Researcher: The binder covers a patch on a DUF3859 domain-containing protein from a candidate division NC10 bacterium, where a helix, neighbouring strands and loops present aromatic and aliphatic side chains alongside arginines.

The target sequence is: MKFAYFTNEPPAPGTLLYTAFRRNMPREVKEVSVRNPITFFYGIQQTGSLLNIQVRWINPDGVLARTSDQPMDQTREGALWTWQVDRLEQRDLAQPGVWVAELIVSGHRVGRYPLLVHPPGR

The starting 70-residue minibinder is: MKMTIEEMLQEFKELIDEIAENGGKLSDEQRVRAFDLAFEIQEATKKSGDKELYERFAALFNRLMEVLFN

This is the structural model for those sequences.
Amino acid sequence: MKFAYFTNEPPAPGTLLYTAFRRNMPREVKEVSVRNPITFFYGIQQTGSLLNIQVRWINPDGVLARTSDQPMDQTREGALWTWQVDRLEQRDLAQPGVWVAELIVSGHRVGRYPLLVHPPGR
Amino acid sequence: MKMTIEEMLQEFKELIDEIAENGGKLSDEQRVRAFDLAFEIQEATKKSGDKELYERFAALFNRLMEVLFN
Repeated sequence: MKFAYFTNEPPAPGTLLYTAFRRNMPREVKEVSVRNPITFFYGIQQTGSLLNIQVRWINPDGVLARTSDQPMDQTREGALWTWQVDRLEQRDLAQPGVWVAELIVSGHRVGRYPLLVHPPGR
Repeated sequence: MKMTIEEMLQEFKELIDEIAENGGKLSDEQRVRAFDLAFEIQEATKKSGDKELYERFAALFNRLMEVLFN
């Protein structure tokens, strides 16, 4: 079981998920303006192993613009869920249109998440 | 709080049911209470060593996550 969405309010690194959510649940963002930062926030139910995670960012032309490889340690005691982020900086969203983040778990695409990127001035 | 694990599990379940009836939307009070209960139940079941109670808690927590994110 998993969740994934874009946000500007990612939890502090190293925080257990329920501790983070007690304090604040990050709001989902479905749209940003070009050249703004954005965070892809995702979590997976703990399996007790190390997972190979890849996040692929597809630009509005359908071209792979960025790949992030982030192993997820699902062995932490007391964690029912493990979460990570992949953040794009201001320079990375340089093109307006629909961007897609693809979440890949152990070589399998488990989701595609669209983000609408507006031209400057919105 | 002098609630038993069973009483905390029951309150947790009822709160999850309430959030589900509201389409996965929760108030600040519900959020704080839900995740406080999750912490307290997890600590109590870990201290007791009761695997059955822990599995019941884990199932409820996973149901909460499903309700929040579909």

How do they meet?

Modeller: Every structure and effect on binding here is a computed guess, presumably reasonable, rather than a measurement. The binder's second helix lies against target Tyr18, Phe21 and Arg22, while its third covers target Phe3, Leu80 and Trp81. Each candidate is compared with its parent, the best design so far.

Researcher: What does R31W+N62R do, in the second and third helices?

Modeller: It is expected to reduce affinity greatly. In the parent, binder Arg31 hydrogen-bonds to the backbone of target Arg22 and Arg23, and binder Asn62 to target Trp81. The candidate cannot be placed reliably. Tryptophan probably cannot reproduce arginine's several bonds, though either mutation could be responsible.

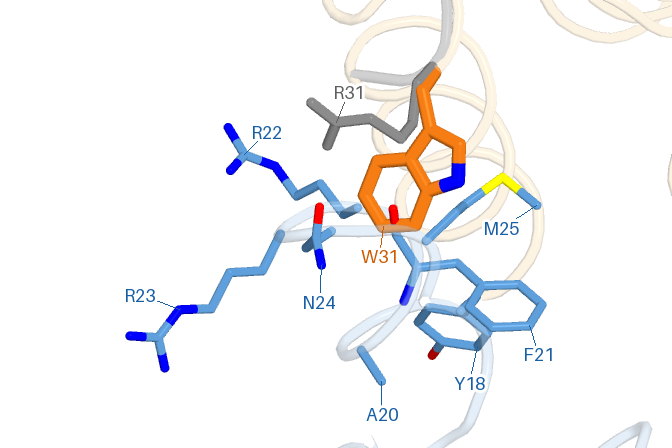
R31W laid onto the parent's pose near target Phe21, Arg22 and Arg23, with the old side chain gray, the new orange and target residues blue. Only one of the repeated predictions is pictured each time, with dashes for its possible hydrogen bonds; the text goes by what most predictions agree on, which may be fewer bonds.

Researcher: And R31H+Q42L, both in the second helix?

Modeller: That comes out far behind in the prediction. Binder His31 bonds to the backbone of target Phe21 instead of Arg22 and Arg23. Binder Leu42 touches target Tyr18 but lacks glutamine's hydrogen bonds to that residue and the Gly78 backbone. Losing these polar links may explain the drop.

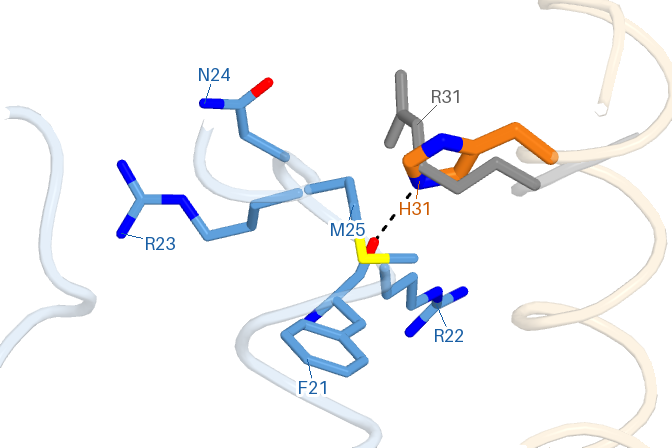
R31H beside target Phe21, Asn24 and Met25.

Researcher: What about M1P, at the binder's amino terminus?

Modeller: It is expected to enhance affinity and becomes the parent. Neither methionine nor proline makes lasting contact with the target, so the contacts do not explain the gain.

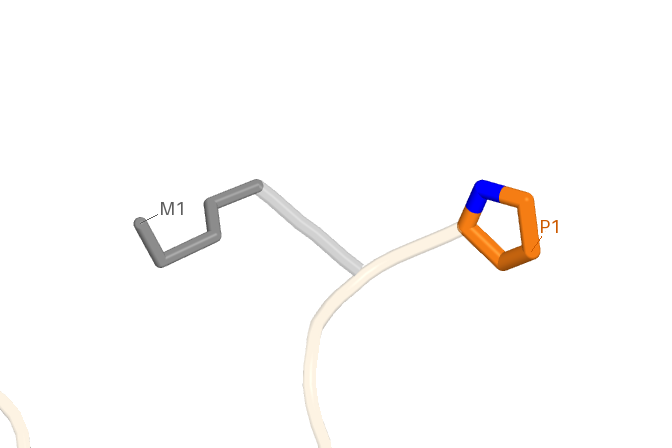
M1P, with the old binder laid onto the new pose and no target residue close enough to draw.

Researcher: How does L68R fare, late in the third helix?

Modeller: It falls behind in the prediction and is dropped. Both side chains rest against target Met25, but a charged arginine is presumably a poorer partner than leucine for that nonpolar residue.

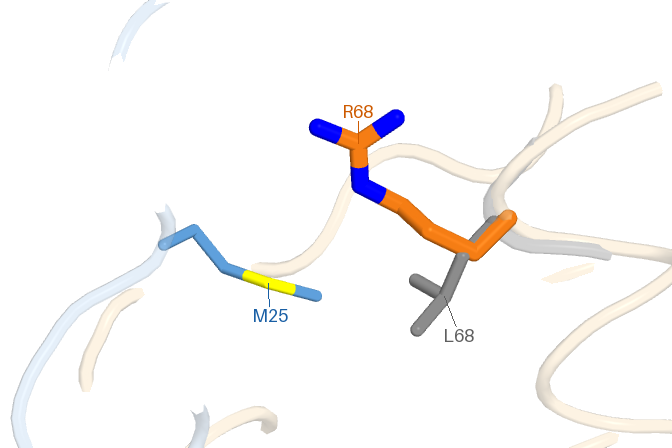
L68R beside target Met25.

Researcher: What happens with R31N+A38H+F69Y?

Modeller: A large loss of affinity is expected, with no dependable bound arrangement. Asparagine shortens binder Arg31's reach, histidine enlarges a second-helix alanine that had no stable contact, and tyrosine adds a hydroxyl where binder Phe69 meets target Phe3, Tyr5, Phe21 and Met25. Their effects cannot be separated.

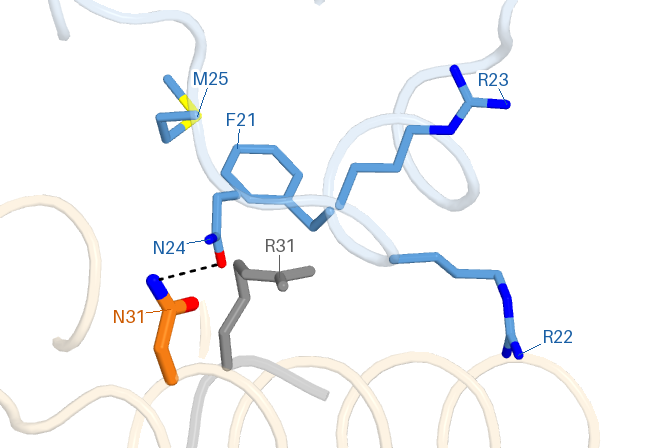
R31N near target Phe21, Arg22 and Arg23.

Researcher: And F35W+N62H?

Modeller: This pair is expected to reduce affinity. Binder Trp35 keeps phenylalanine's partners, target Tyr18, Phe21 and Arg22, and binder His62 adds a hydrogen bond to target Gln45. However, target Phe21 loses its backbone bond to binder Arg31 and its packing with binder Met65. The larger side chains may disturb their neighbours' fit.

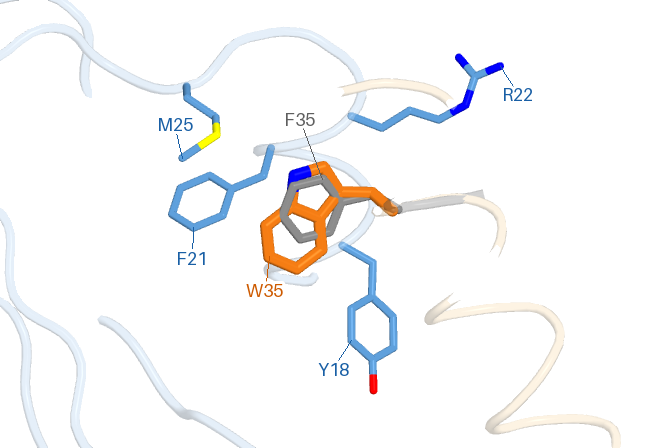
F35W among target Tyr18, Phe21 and Arg22.

Researcher: What does F39M+E66R change?

Modeller: Predicted affinity is about the same, so the parent stays. Binder residue 39 still meets target Tyr18, and binder residue 66 still meets target Met1, suggesting that neither the ring nor the negative charge is essential. Added contacts elsewhere, with target Arg22 and Glu77, bring no net advantage.

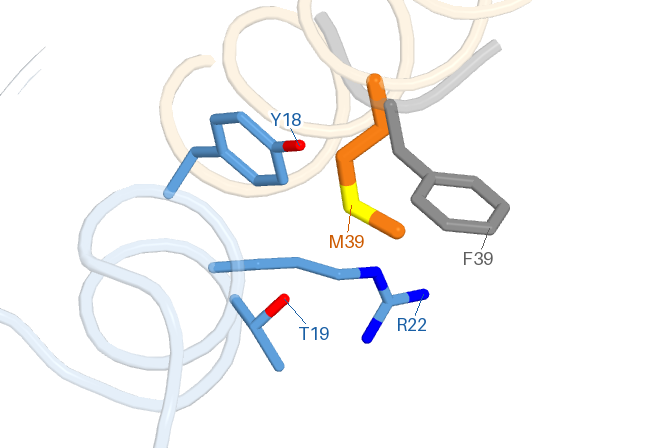
F39M near target Tyr18, Thr19 and Arg22.

Researcher: And E40M, in the second helix?

Modeller: It comes out level in the prediction and is not kept. Neither side chain engages the target steadily, which may be why removing the charge matters little.

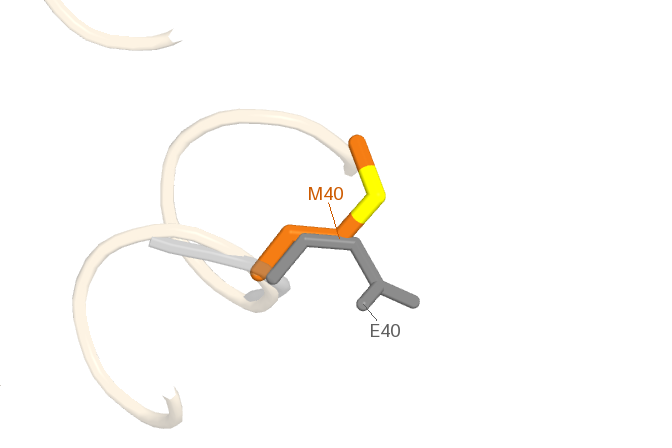
E40M, with no target residue near enough to show.

Researcher: How about D36W+F61Y+M65F?

Modeller: The prediction puts it far behind, without a trustworthy placement. The salt bridge from binder Asp36 to target Arg22 becomes impossible. In the parent's third helix, Phe61 and Met65 both meet target Trp81 and its hydrophobic neighbours, where an extra hydroxyl or a rigid ring might fit poorly. Any of these could contribute.

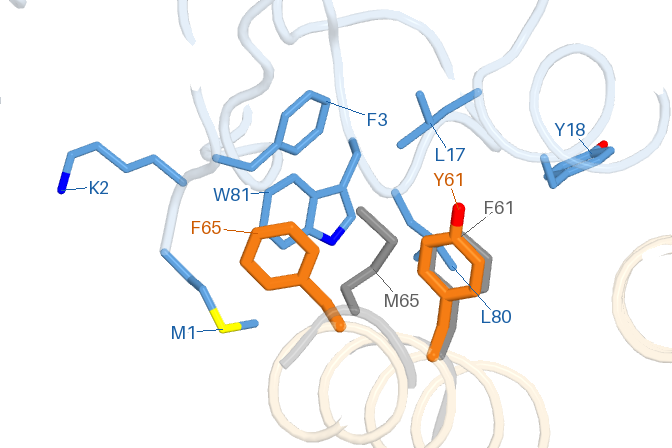
F61Y+M65F laid onto the parent's pose near target Phe3, Leu17, Tyr18, Leu80 and Trp81.

Researcher: What comes of F35L+A58L?

Modeller: It is expected to reduce affinity sharply, and its position on the target is uncertain. Binder Phe35 had spanned target Tyr18, Phe21 and Arg22, while binder Ala58 only grazed target Leu80. Leucine might underfill the first site, crowd the second, or both.

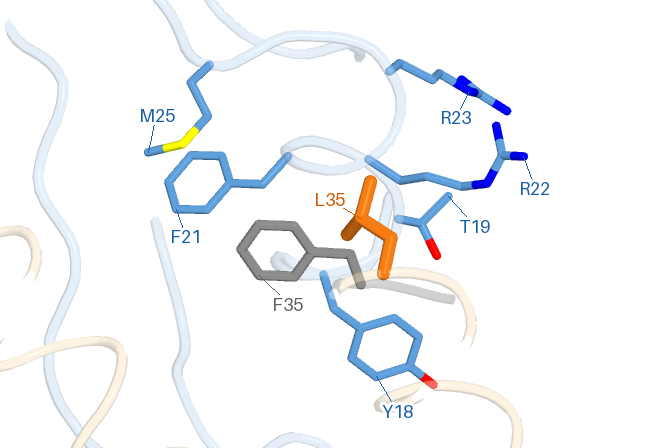
F35L laid onto the parent's pose beside target Tyr18, Phe21 and Arg22.

Researcher: And Q42L+F69M?

Modeller: Expected affinity is essentially unchanged, and the parent remains. Binder Leu42 packs against target Tyr18 and Gly78 without glutamine's hydrogen bonds. Binder Met69 retains target Phe3 and Phe21 but lets go of Tyr5 and Met25. Since Q42L is tolerated here, R31H looks the likelier problem in their earlier pairing, although the backgrounds differ.

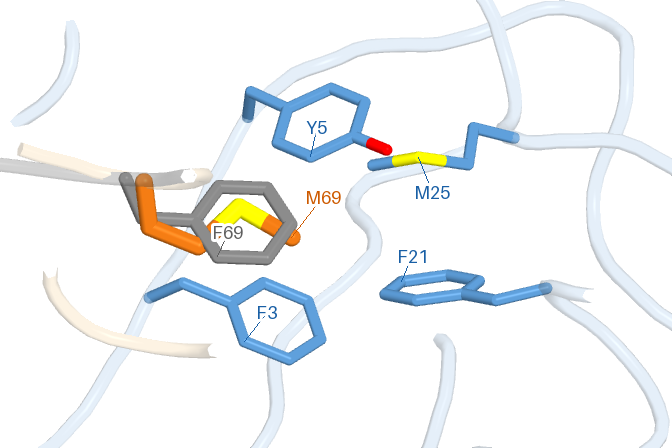
F69M near target Phe3, Tyr5, Phe21 and Met25.

Researcher: What about V32I+T45S+F57L, across the second and third helices?

Modeller: It comes out ahead in the prediction, and all three mutations join M1P in the parent. Binder Ile32 rests on target Arg22, which valine only brushed. Binder Leu57 keeps the contact with target Leu80, and binder residue 45 still has no regular partner. Binder Tyr54 now reaches target Leu80 and hydrogen-bonds to the Ala79 backbone. Smaller neighbours may give it room, but no single mutation can be credited.

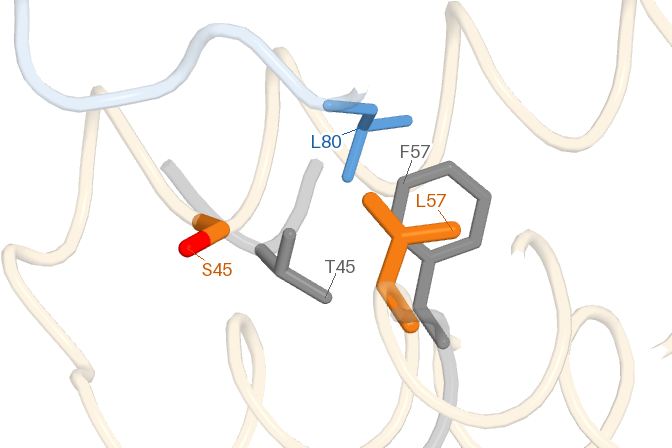
T45S+F57L with target Leu80.

Researcher: How does E18K+Q42H compare?

Modeller: This candidate is expected to enhance affinity and becomes the parent. Binder His42 preserves glutamine's hydrogen bonds to target Tyr18 and the Gly78 backbone, and adds packing against Gly78. Binder Ala38 now touches target Tyr18 too. A polar ring plausibly suits this site by both bonding and packing. Binder residue 18, in the first helix, stays off the interface, but its charge reversal could also contribute.

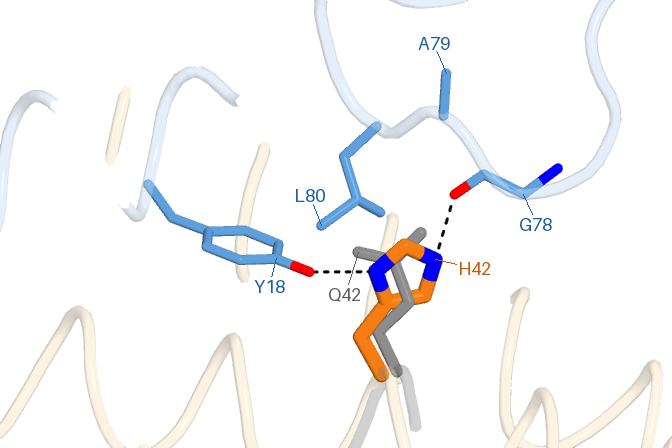
Q42H near target Tyr18, Gly78, Ala79 and Leu80.

Researcher: And L26M+N62D+F69K?

Modeller: It lands far behind in the prediction, with no convincing complex. Leu26, in a binder loop, had only skimmed target Met25. The other mutations put charges where binder Asn62 bonded to target Trp81 and binder Phe69 lay among the target's aromatic rings. Burying those charges could be costly, though neither is tested alone.

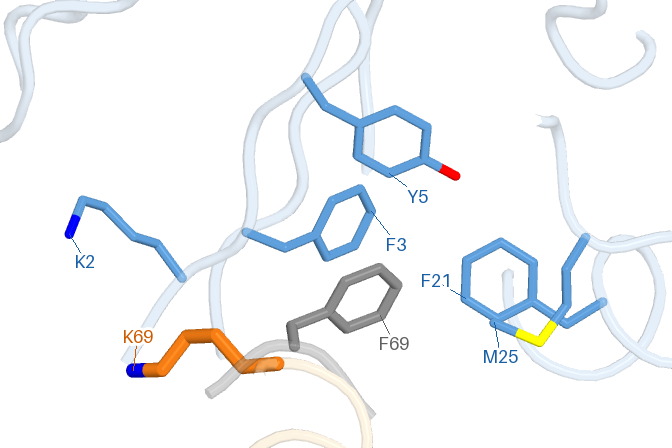
F69K laid onto the parent's pose near target Phe3, Tyr5 and Phe21.

Researcher: What does A38Y do by itself?

Modeller: It is expected to reduce affinity. Binder Tyr38 reaches target Leu80 as well as Tyr18, but binder His42 loses its bond and packing with Tyr18, and binder Tyr54 loses its bond to target Ala79. The big ring appears to gain contact at its neighbours' expense.

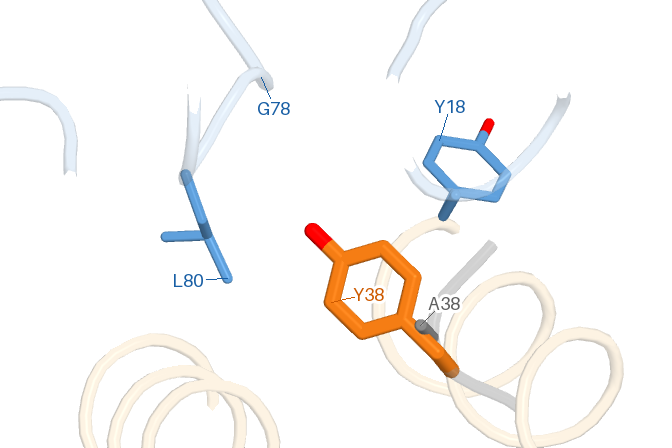
A38Y among target Tyr18, Gly78 and Leu80.

Researcher: And R31I+F35W+F39Y, all along the second helix?

Modeller: Predicted affinity drops steeply, and no reliable binding geometry emerges. Isoleucine's side chain cannot make binder Arg31's bonds to the target backbone, while the other mutations enlarge two rings that rested on target Tyr18. Lost bonding and crowding are both plausible.

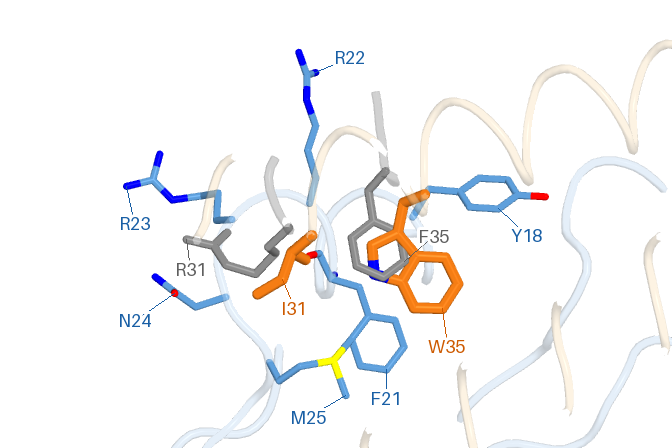
R31I+F35W near target Tyr18, Phe21, Arg22 and Arg23.

Researcher: What about R31L+F39W+L57F?

Modeller: It comes out far behind in the prediction, so the parent stands. Binder Leu31 hardly reaches target Met25 and makes none of arginine's bonds. Binder Trp39 contacts target Arg22 as well as Tyr18, and binder Phe57 still meets target Leu80, but binder Tyr54's bond to target Ala79 disappears. The added packing apparently cannot repay the lost hydrogen bonds.

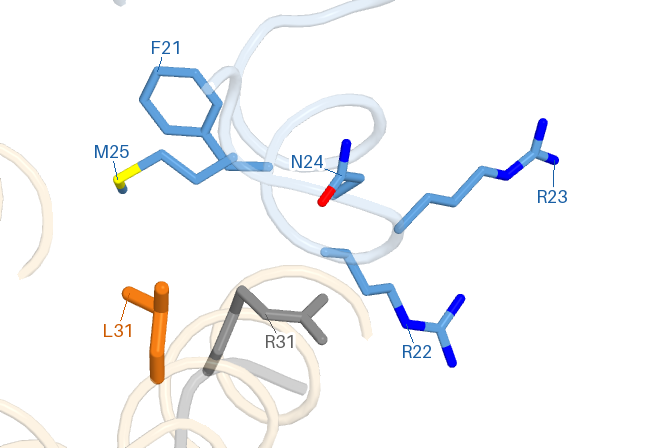
R31L near target Phe21, Arg22, Arg23 and Met25.

Researcher: Which design is best overall?

Modeller: The one carrying M1P+E18K+V32I+Q42H+T45S+F57L, which comes out far ahead of the start in the prediction and has a confidently modelled interface.

Its sequence is: PKMTIEEMLQEFKELIDKIAENGGKLSDEQRIRAFDLAFEIHEASKKSGDKELYERLAALFNRLMEVLFN

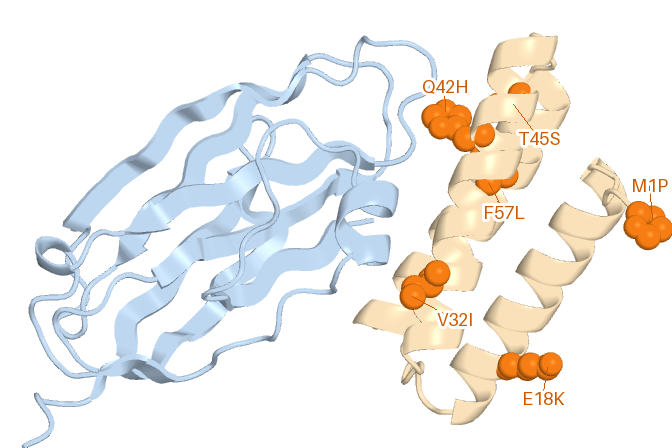
The final complex, with the target pale blue, the binder pale orange and side chains that differ from the start as orange spheres.

Researcher: What does this target want from a binder?

Modeller: The predictions favor a hydrophobic core with well-placed polar contacts around it. Binder Phe35, Phe61 and Met65 together cover target Tyr18, Phe21 and Trp81. Binder positions 39 and 69 seem to accept phenylalanine or methionine, and position 68 prefers leucine to arginine. Binder Ile32 and Leu57, favored as part of a group, meet target Arg22 and Leu80 respectively.

Among polar contacts, the predictions favor binder Arg31 bonding to the backbone of target Phe21, Arg22 and Arg23. Every candidate replacing it falls far behind, although each carries other mutations too. The best design also pairs binder Asp36 with target Arg22, binder Asn62 with target Trp81, binder His42 with target Tyr18 and Gly78, and binder Tyr54 with target Ala79. The predictions argue against new charges on the hydrophobic patch, a large ring at binder position 38, and extra bulk that gains one contact while displacing established hydrogen bonds.